Biochemist: What is the target, and where does the binder sit on it?

Structural biologist: It is an SseB N-terminal domain-containing protein from Saccharopolyspora. The site spans strands, loops and helical segments, mixing hydrophobic and charged side chains.

Biochemist: The target sequence is: MPEEPELVVVAERARRSEAGSRAVFKALARSYLYARTSEDAPLLHVADLGERGRWASVFSTRERLAATIGECDAIGMPGMDFLEFVPTGVGLVLDPRDPHALPCRRTCSTRRPQPSA

The starting binder, a nanobody, is: EVQLVESGGGLVQPGGSLRLSCAASGSISSALYTAWYRQAPGKGRELVAGINRYGSIDYADSVKGRFTISRDNAKNTLYLQMNSLRPEDTAVYYCAFPYRSGGGDGVLLYWGQGTLVTVSS

Here is the predicted structure of the unmutated complex.
């Protein structure tokens, strides 16, 4: 009777190419997410890797955040609300120190949702 | 720049009640998420309760049924009514408002200075 959170299971499947970006973002939205914040400024601490893009770490648990970054200011909230805070063009790295670590980004180059179908 | 000021903390006996207020210098109705967090000694900040921009409310399991979050847009104030307080509710309570910086791409997070709640006999 495994108790693995949906997000971790979906991340593991995505690493094996058994789940796509849509499934990953659906699981992110359903989960509680934790992130390091910057001092009194942008919500997320964003790393600019030049040609490799801009990325922010996000964590599935407070414990994983602390194990990776140490003591820091952090915020946790429902994933559906968290995803609205991610700046356009910034990718997410889920649980970067865990075996299920997963880079995630939206597939669309525009920041607006498509009209409903 | 938005300033947030928490108030209403204090010393209270188990079973007691407190009402926290968070006054904002900017429009609270335009925030993407308005929430109370708490931090006990030696622990990280945890979400207590939040209201998103659609009015949907979320509570931490540990406070469901005891705490009520609300906001008054006319007064730019977020509230937390805390009933049936327990010693494990002892913490510094912070309000936090992610706020759009403009252009729709950036979100700024503002914290208050915190208000201490101590639940002890």
């Amino acid at each position: 009777m495994p108790e693995e959170p949906e997000l971790v299971v979906v991340a593991e499947r995505a690493r094996r190419s058994e789940a796509g970006s849509r499934a990953v973002f659906k699981a992110l939205a359903r989960s509680y997410l934790y992130a390091r914040t910057s001092e009194d400024a942008p919500l997320l601490h964003v790393a600019d890797l030049g040609e490799r893009g801009r990325w922010a770490s996000v964590f599935s648990t407070r414990e994983r955040l602390a194990a990776t970054i140490g003591e820091c200011d952090a915020i946790g909230m429902p994933g559906m609300d968290f995803l609205e805070f991610v700046p356009t063009g910034v990718g997410l790295v889920l649980d970067p120190r865990d075996p299920h670590a997963l880079p995630c980004r939206r597939t669309c180059s525009t920041r607006r949702p498509q009209p409903s179908a | 720049e938005v300033q947030l000021v928490e108030s209403g903390g204090g010393l209270v006996q188990p079973g007691g009640s407190l009402r926290l207020s968070c006054a904002a210098s900017g429009s609270i109705s335009s925030a993407l998420y308005t929430a109370w967090y708490r931090q006990a000694p030696g622990k990280g900040r945890e979400l207590v309760a939040g209201i998103n921009r659609y009015g949907s409310i979320d509570y931490a399991d540990s406070v469901k049924g005891r705490f009520t979050i609300s906001r008054d847009n006319a007064k730019n104030t977020l509230y937390l009514q805390m009933n049936s307080l327990r010693p494990e509710d002892t913490a510094v309570y912070y309000c936090a408002f992610p706020y759009r910086s403009g252009g729709g791409d950036g979100v700024l997070l503002y914290w208050g200075q915190g208000t201490l709640v101590t639940v002890s006999s």

Structural biologist: Numbering runs sequentially along each chain, without an antibody scheme. All structures and outcomes here are computed predictions, unverified by measurement. Each design builds on the best so far, the reference.

Biochemist: Is the Arg100Pro design a stronger binder?

Structural biologist: No, it is predicted to be weaker. This CDR3 arginine has no consistent target contact, yet with proline the binder cannot be placed reliably. The contacts don't explain the loss.

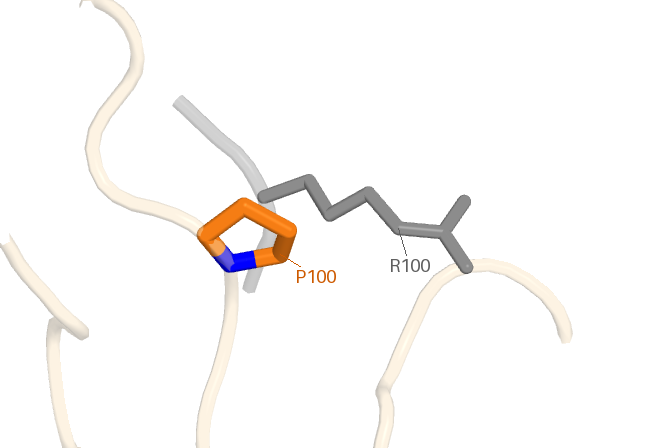
Arg100Pro, with the old side chain gray and the new one orange; target residues, blue in close-ups, are too distant to appear. In every panel, a dashed line is a polar contact in that particular model; the discussion ignores those that don't recur across predictions.

Biochemist: Could Arg53Gly boost binding?

Structural biologist: No, it is expected to reduce binding. The CDR2 arginine forms a salt bridge with target Glu84. Glycine cannot supply that charge, which may be why the binder's placement becomes uncertain.

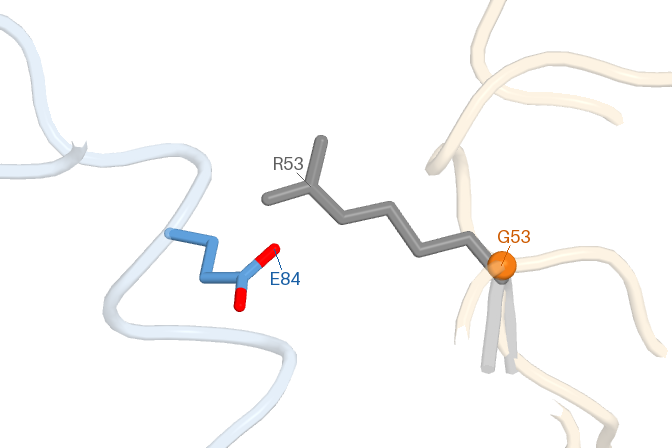
Arg53Gly beside target Glu84.

Biochemist: Does Tyr54Ser disrupt association with the target?

Structural biologist: Yes, predicted association weakens. This CDR2 tyrosine only grazes target Glu84, while serine leaves no dependable bound arrangement. So faint a contact hardly explains that.

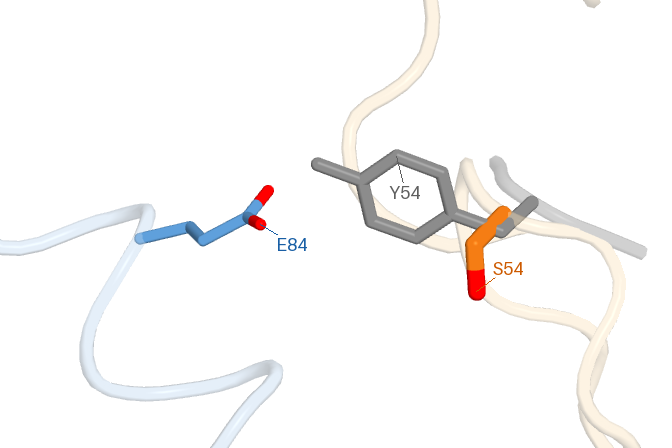
Tyr54Ser beside target Glu84.

Biochemist: How does Pro98Leu look for binding?

Structural biologist: Promising: predicted binding improves greatly, and this becomes the reference. At this CDR3 position, both residues rest against target Phe85. Leucine reaches farther and frees the backbone from proline's ring, so it probably fits the hydrophobic surface better.

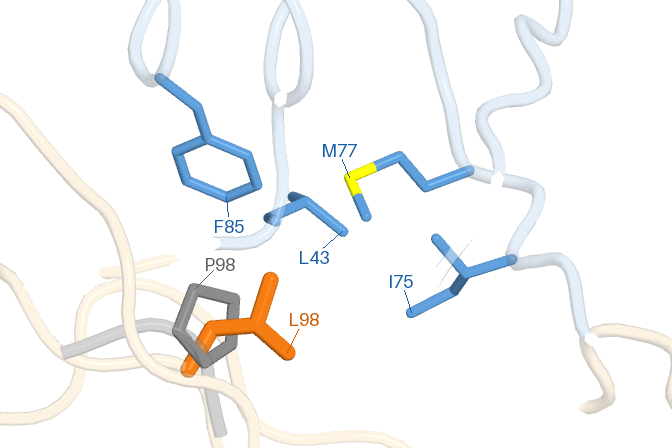
Pro98Leu with target Leu43, Ile75, Met77 and Phe85.

Biochemist: What consequence does Leu98Phe have?

Structural biologist: Computed binding becomes stronger, making this the new reference. Phenylalanine keeps leucine's contact with target Phe85 and also reaches target Leu43 and Ile75. Its flat ring seems to span the patch, outweighing binder Leu109's lost contact with target Ile75.

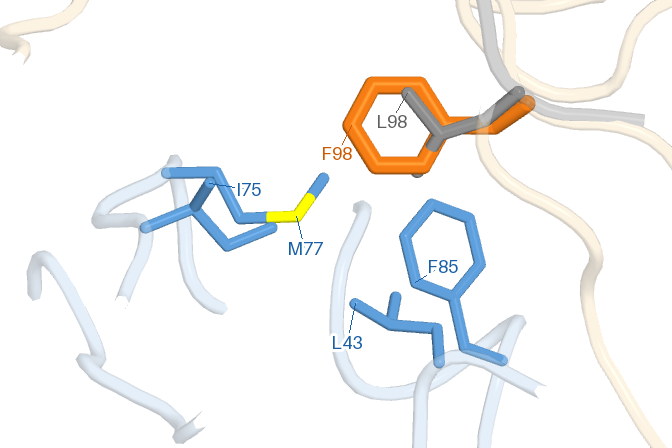
Leu98Phe with target Leu43, Ile75, Met77 and Phe85.

Biochemist: Is the Asp105Tyr design a stronger binder?

Structural biologist: No, it is modelled as weaker. The CDR3 aspartate lies against target Pro87. Tyrosine keeps that contact and adds packing and a hydrogen bond with target Arg54. Binder Tyr54 also settles against target Glu84, and binder Arg100 hydrogen-bonds to the backbone of target Phe85. These gains don't explain the decline, so added contacts alone are a poor guide.

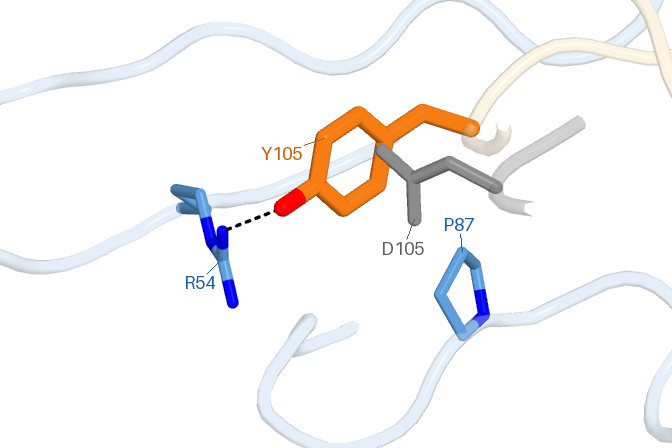
Asp105Tyr with target Arg54 and Pro87.

Biochemist: Could Arg100Ile boost binding?

Structural biologist: No, predicted binding falls sharply. In the current reference, this arginine hydrogen-bonds to the backbone of target Glu84. Isoleucine makes no lasting contact, and binder Asp58 also loses its hydrogen bond to target Tyr32. With proline unfavorable too, the position seems to suit arginine's long, polar side chain.

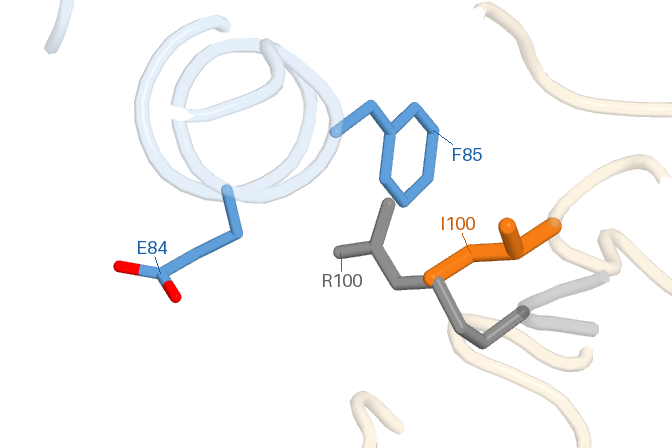
Arg100Ile with target Glu84 and Phe85.

Biochemist: Does Phe98Trp disrupt association?

Structural biologist: Yes, severely, in the prediction. Tryptophan still meets target Ile75 and Phe85 but trades target Leu43 for Met77. Binder Leu108 gains contact with target Ala41, while binder Leu47 loses its packing against target Pro78, binder Val107 its packing against target Leu43, and binder Asp58 its hydrogen bond to target Tyr32. The larger ring probably overfills the space and shifts the interface.

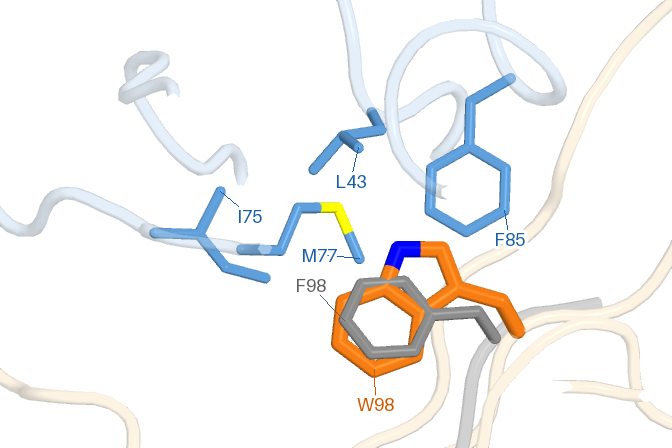
Phe98Trp with target Leu43, Ile75, Met77 and Phe85.

Biochemist: How does Tyr59Phe look?

Structural biologist: Unremarkable, with predicted binding about the same, so the reference stays. The CDR2 tyrosine merely brushes target Tyr32, and phenylalanine has no persistent contact, though binder Tyr54 gains packing against target Glu84. The hydroxyl at position 59 appears to matter little.

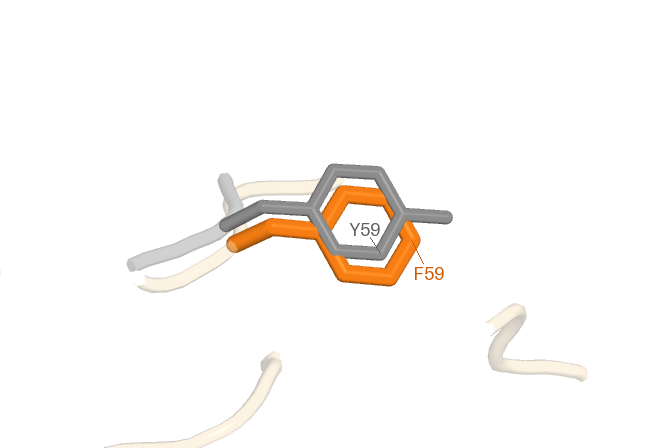
Tyr59Phe, with no target residue near enough to show.

Biochemist: What consequence does Tyr33Trp have?

Structural biologist: Modelled binding becomes much weaker. This CDR1 tyrosine nestles against target Met77, Asp81 and Phe85, whereas tryptophan yields no convincing complex. The site may need a ring of tyrosine's size and shape.

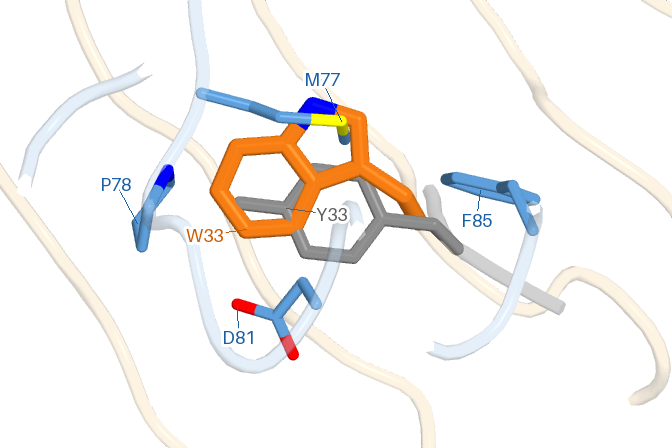
Tyr33Trp with target Met77, Pro78, Asp81 and Phe85.

Biochemist: Is the Leu32Phe design a stronger binder?

Structural biologist: No, it is predicted to be far weaker. The CDR1 leucine leans on target Phe85, and with phenylalanine the binder has no well-defined placement. A rigid aromatic ring may fit poorly where the branched chain sits.

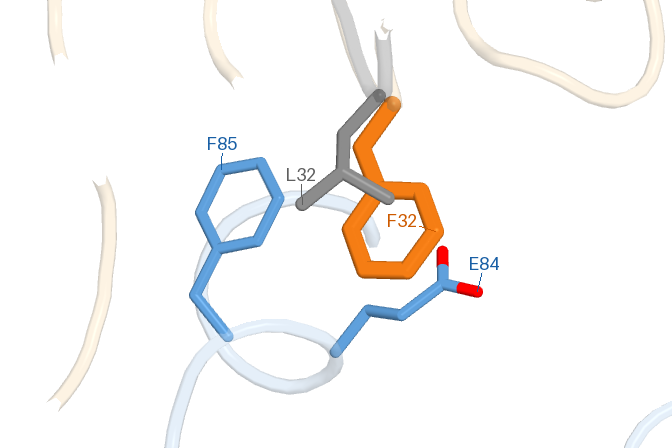
Leu32Phe with target Glu84 and Phe85.

Biochemist: Could Leu32Tyr boost binding?

Structural biologist: No, binding is expected to drop. Tyrosine keeps leucine's contact with target Phe85 and adds target Glu84, but binder Tyr33 loses its own contact with Phe85. An aromatic ring may crowd that neighbor, although why tyrosine costs less than phenylalanine is unclear.

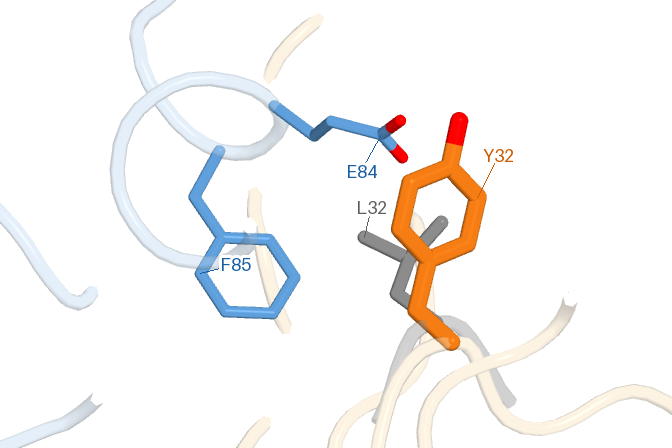
Leu32Tyr with target Glu84 and Phe85.

Biochemist: Does Val107Gly disrupt association?

Structural biologist: Yes, computed association weakens. This CDR3 valine makes a backbone-to-backbone hydrogen bond with target Leu43 and presses against target Leu43 and Phe85. Glycine loses the bond and only skims those residues and target Pro42. Binder Tyr33 exchanges target Phe85 for Pro78, and binder Phe98 gains target Met77. Valine's shape probably both fills the space and steadies the backbone.

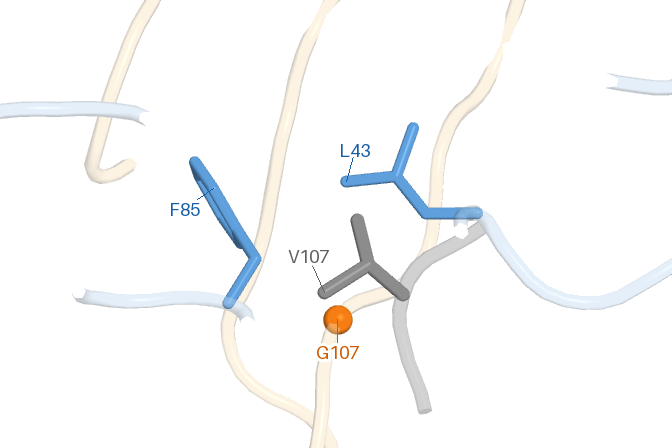
Val107Gly with target Leu43 and Phe85.

Biochemist: How does Asp105Arg look?

Structural biologist: Poor; predicted binding deteriorates. Aspartate's contact with target Pro87 disappears, and arginine finds no stable partner. Since tyrosine also fares worse, a small, acidic residue may suit this spot near target Arg54, though no salt bridge to it is modelled.

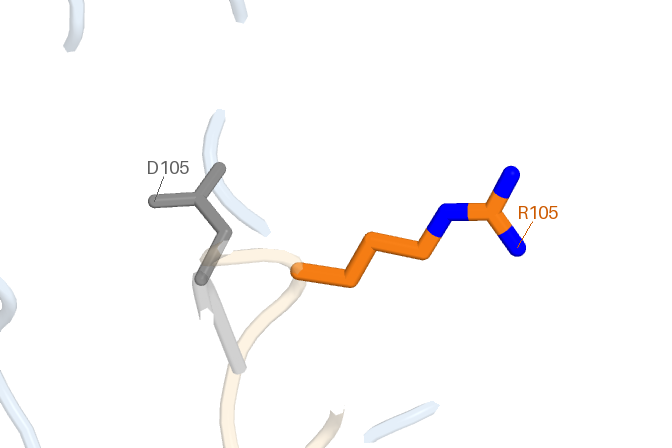
Asp105Arg, with the old binder laid onto the new pose and no target residue near enough to show.

Biochemist: What consequence does Tyr33Asp have?

Structural biologist: Predicted binding becomes much weaker. The ring lying against target Met77, Asp81 and Phe85 is gone, and no reliable complex emerges. Aspartate offers little hydrophobic surface and may repel target Asp81. Together with the tryptophan result, this suggests a close fit around tyrosine.

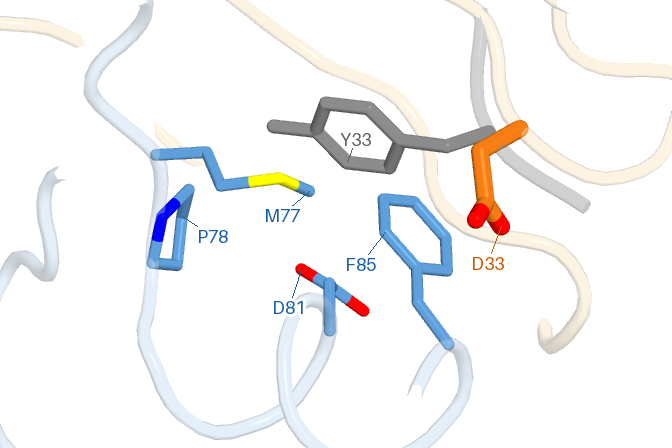
Tyr33Asp laid onto the earlier design's pose, with target Met77, Pro78, Asp81 and Phe85.

Biochemist: Is the Val107Leu design a stronger binder?

Structural biologist: No, it is computed to be far weaker. Leucine retains valine's backbone hydrogen bond with target Leu43 and its packing against target Leu43 and Phe85, so the contacts don't explain it. Valine branches next to the backbone, which may favor an extended conformation that neither leucine nor glycine supports as well.

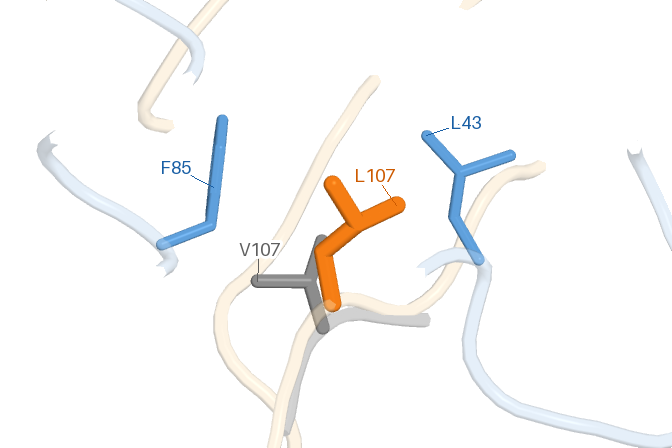
Val107Leu with target Leu43 and Phe85.

Biochemist: Which design is best overall?

Structural biologist: The one carrying just Pro98Phe, reached through leucine. It is predicted to bind far better than the start, with moderate confidence in its modelled interface.

Its sequence is: EVQLVESGGGLVQPGGSLRLSCAASGSISSALYTAWYRQAPGKGRELVAGINRYGSIDYADSVKGRFTISRDNAKNTLYLQMNSLRPEDTAVYYCAFFYRSGGGDGVLLYWGQGTLVTVSS

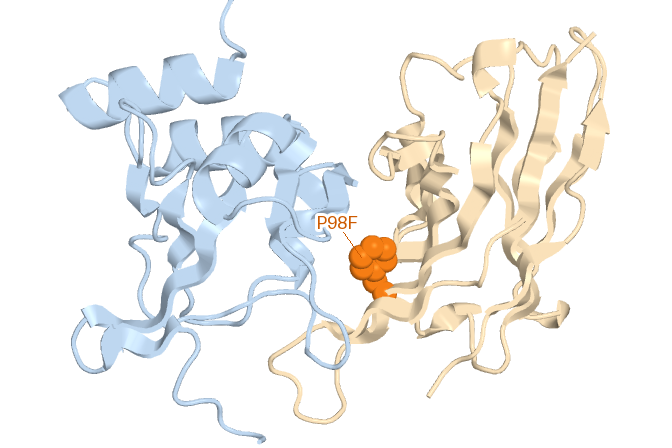
The whole final complex, with the target pale blue, the binder pale orange and the Pro98Phe side chain as orange spheres.

Biochemist: So what does this target want from a binder?

Structural biologist: The predictions favor closely fitted hydrophobic side chains around target Leu43, Ile75, Met77 and Phe85. On the binder, that means phenylalanine at 98, tyrosine at 33, leucine at 32 and valine at 107, whose backbone pairs with target Leu43. Binder framework residues Tyr37, Leu47 and Trp111 add packing, though no mutation tests them.

Around that core, the predictions favor binder Arg53 and Arg100, which engage the side chain and backbone of target Glu84 respectively, along with binder Tyr54 and Asp105. Binder Asn52 and Asp58, also untested, hydrogen-bond to target Asp81 and Tyr32.

They disfavor tryptophan at binder positions 33 and 98, aspartate at 33, aromatic rings at 32, glycine or leucine at 107, and giving up either arginine or the aspartate at 105. Fit appears to count for more than bulk or extra contacts.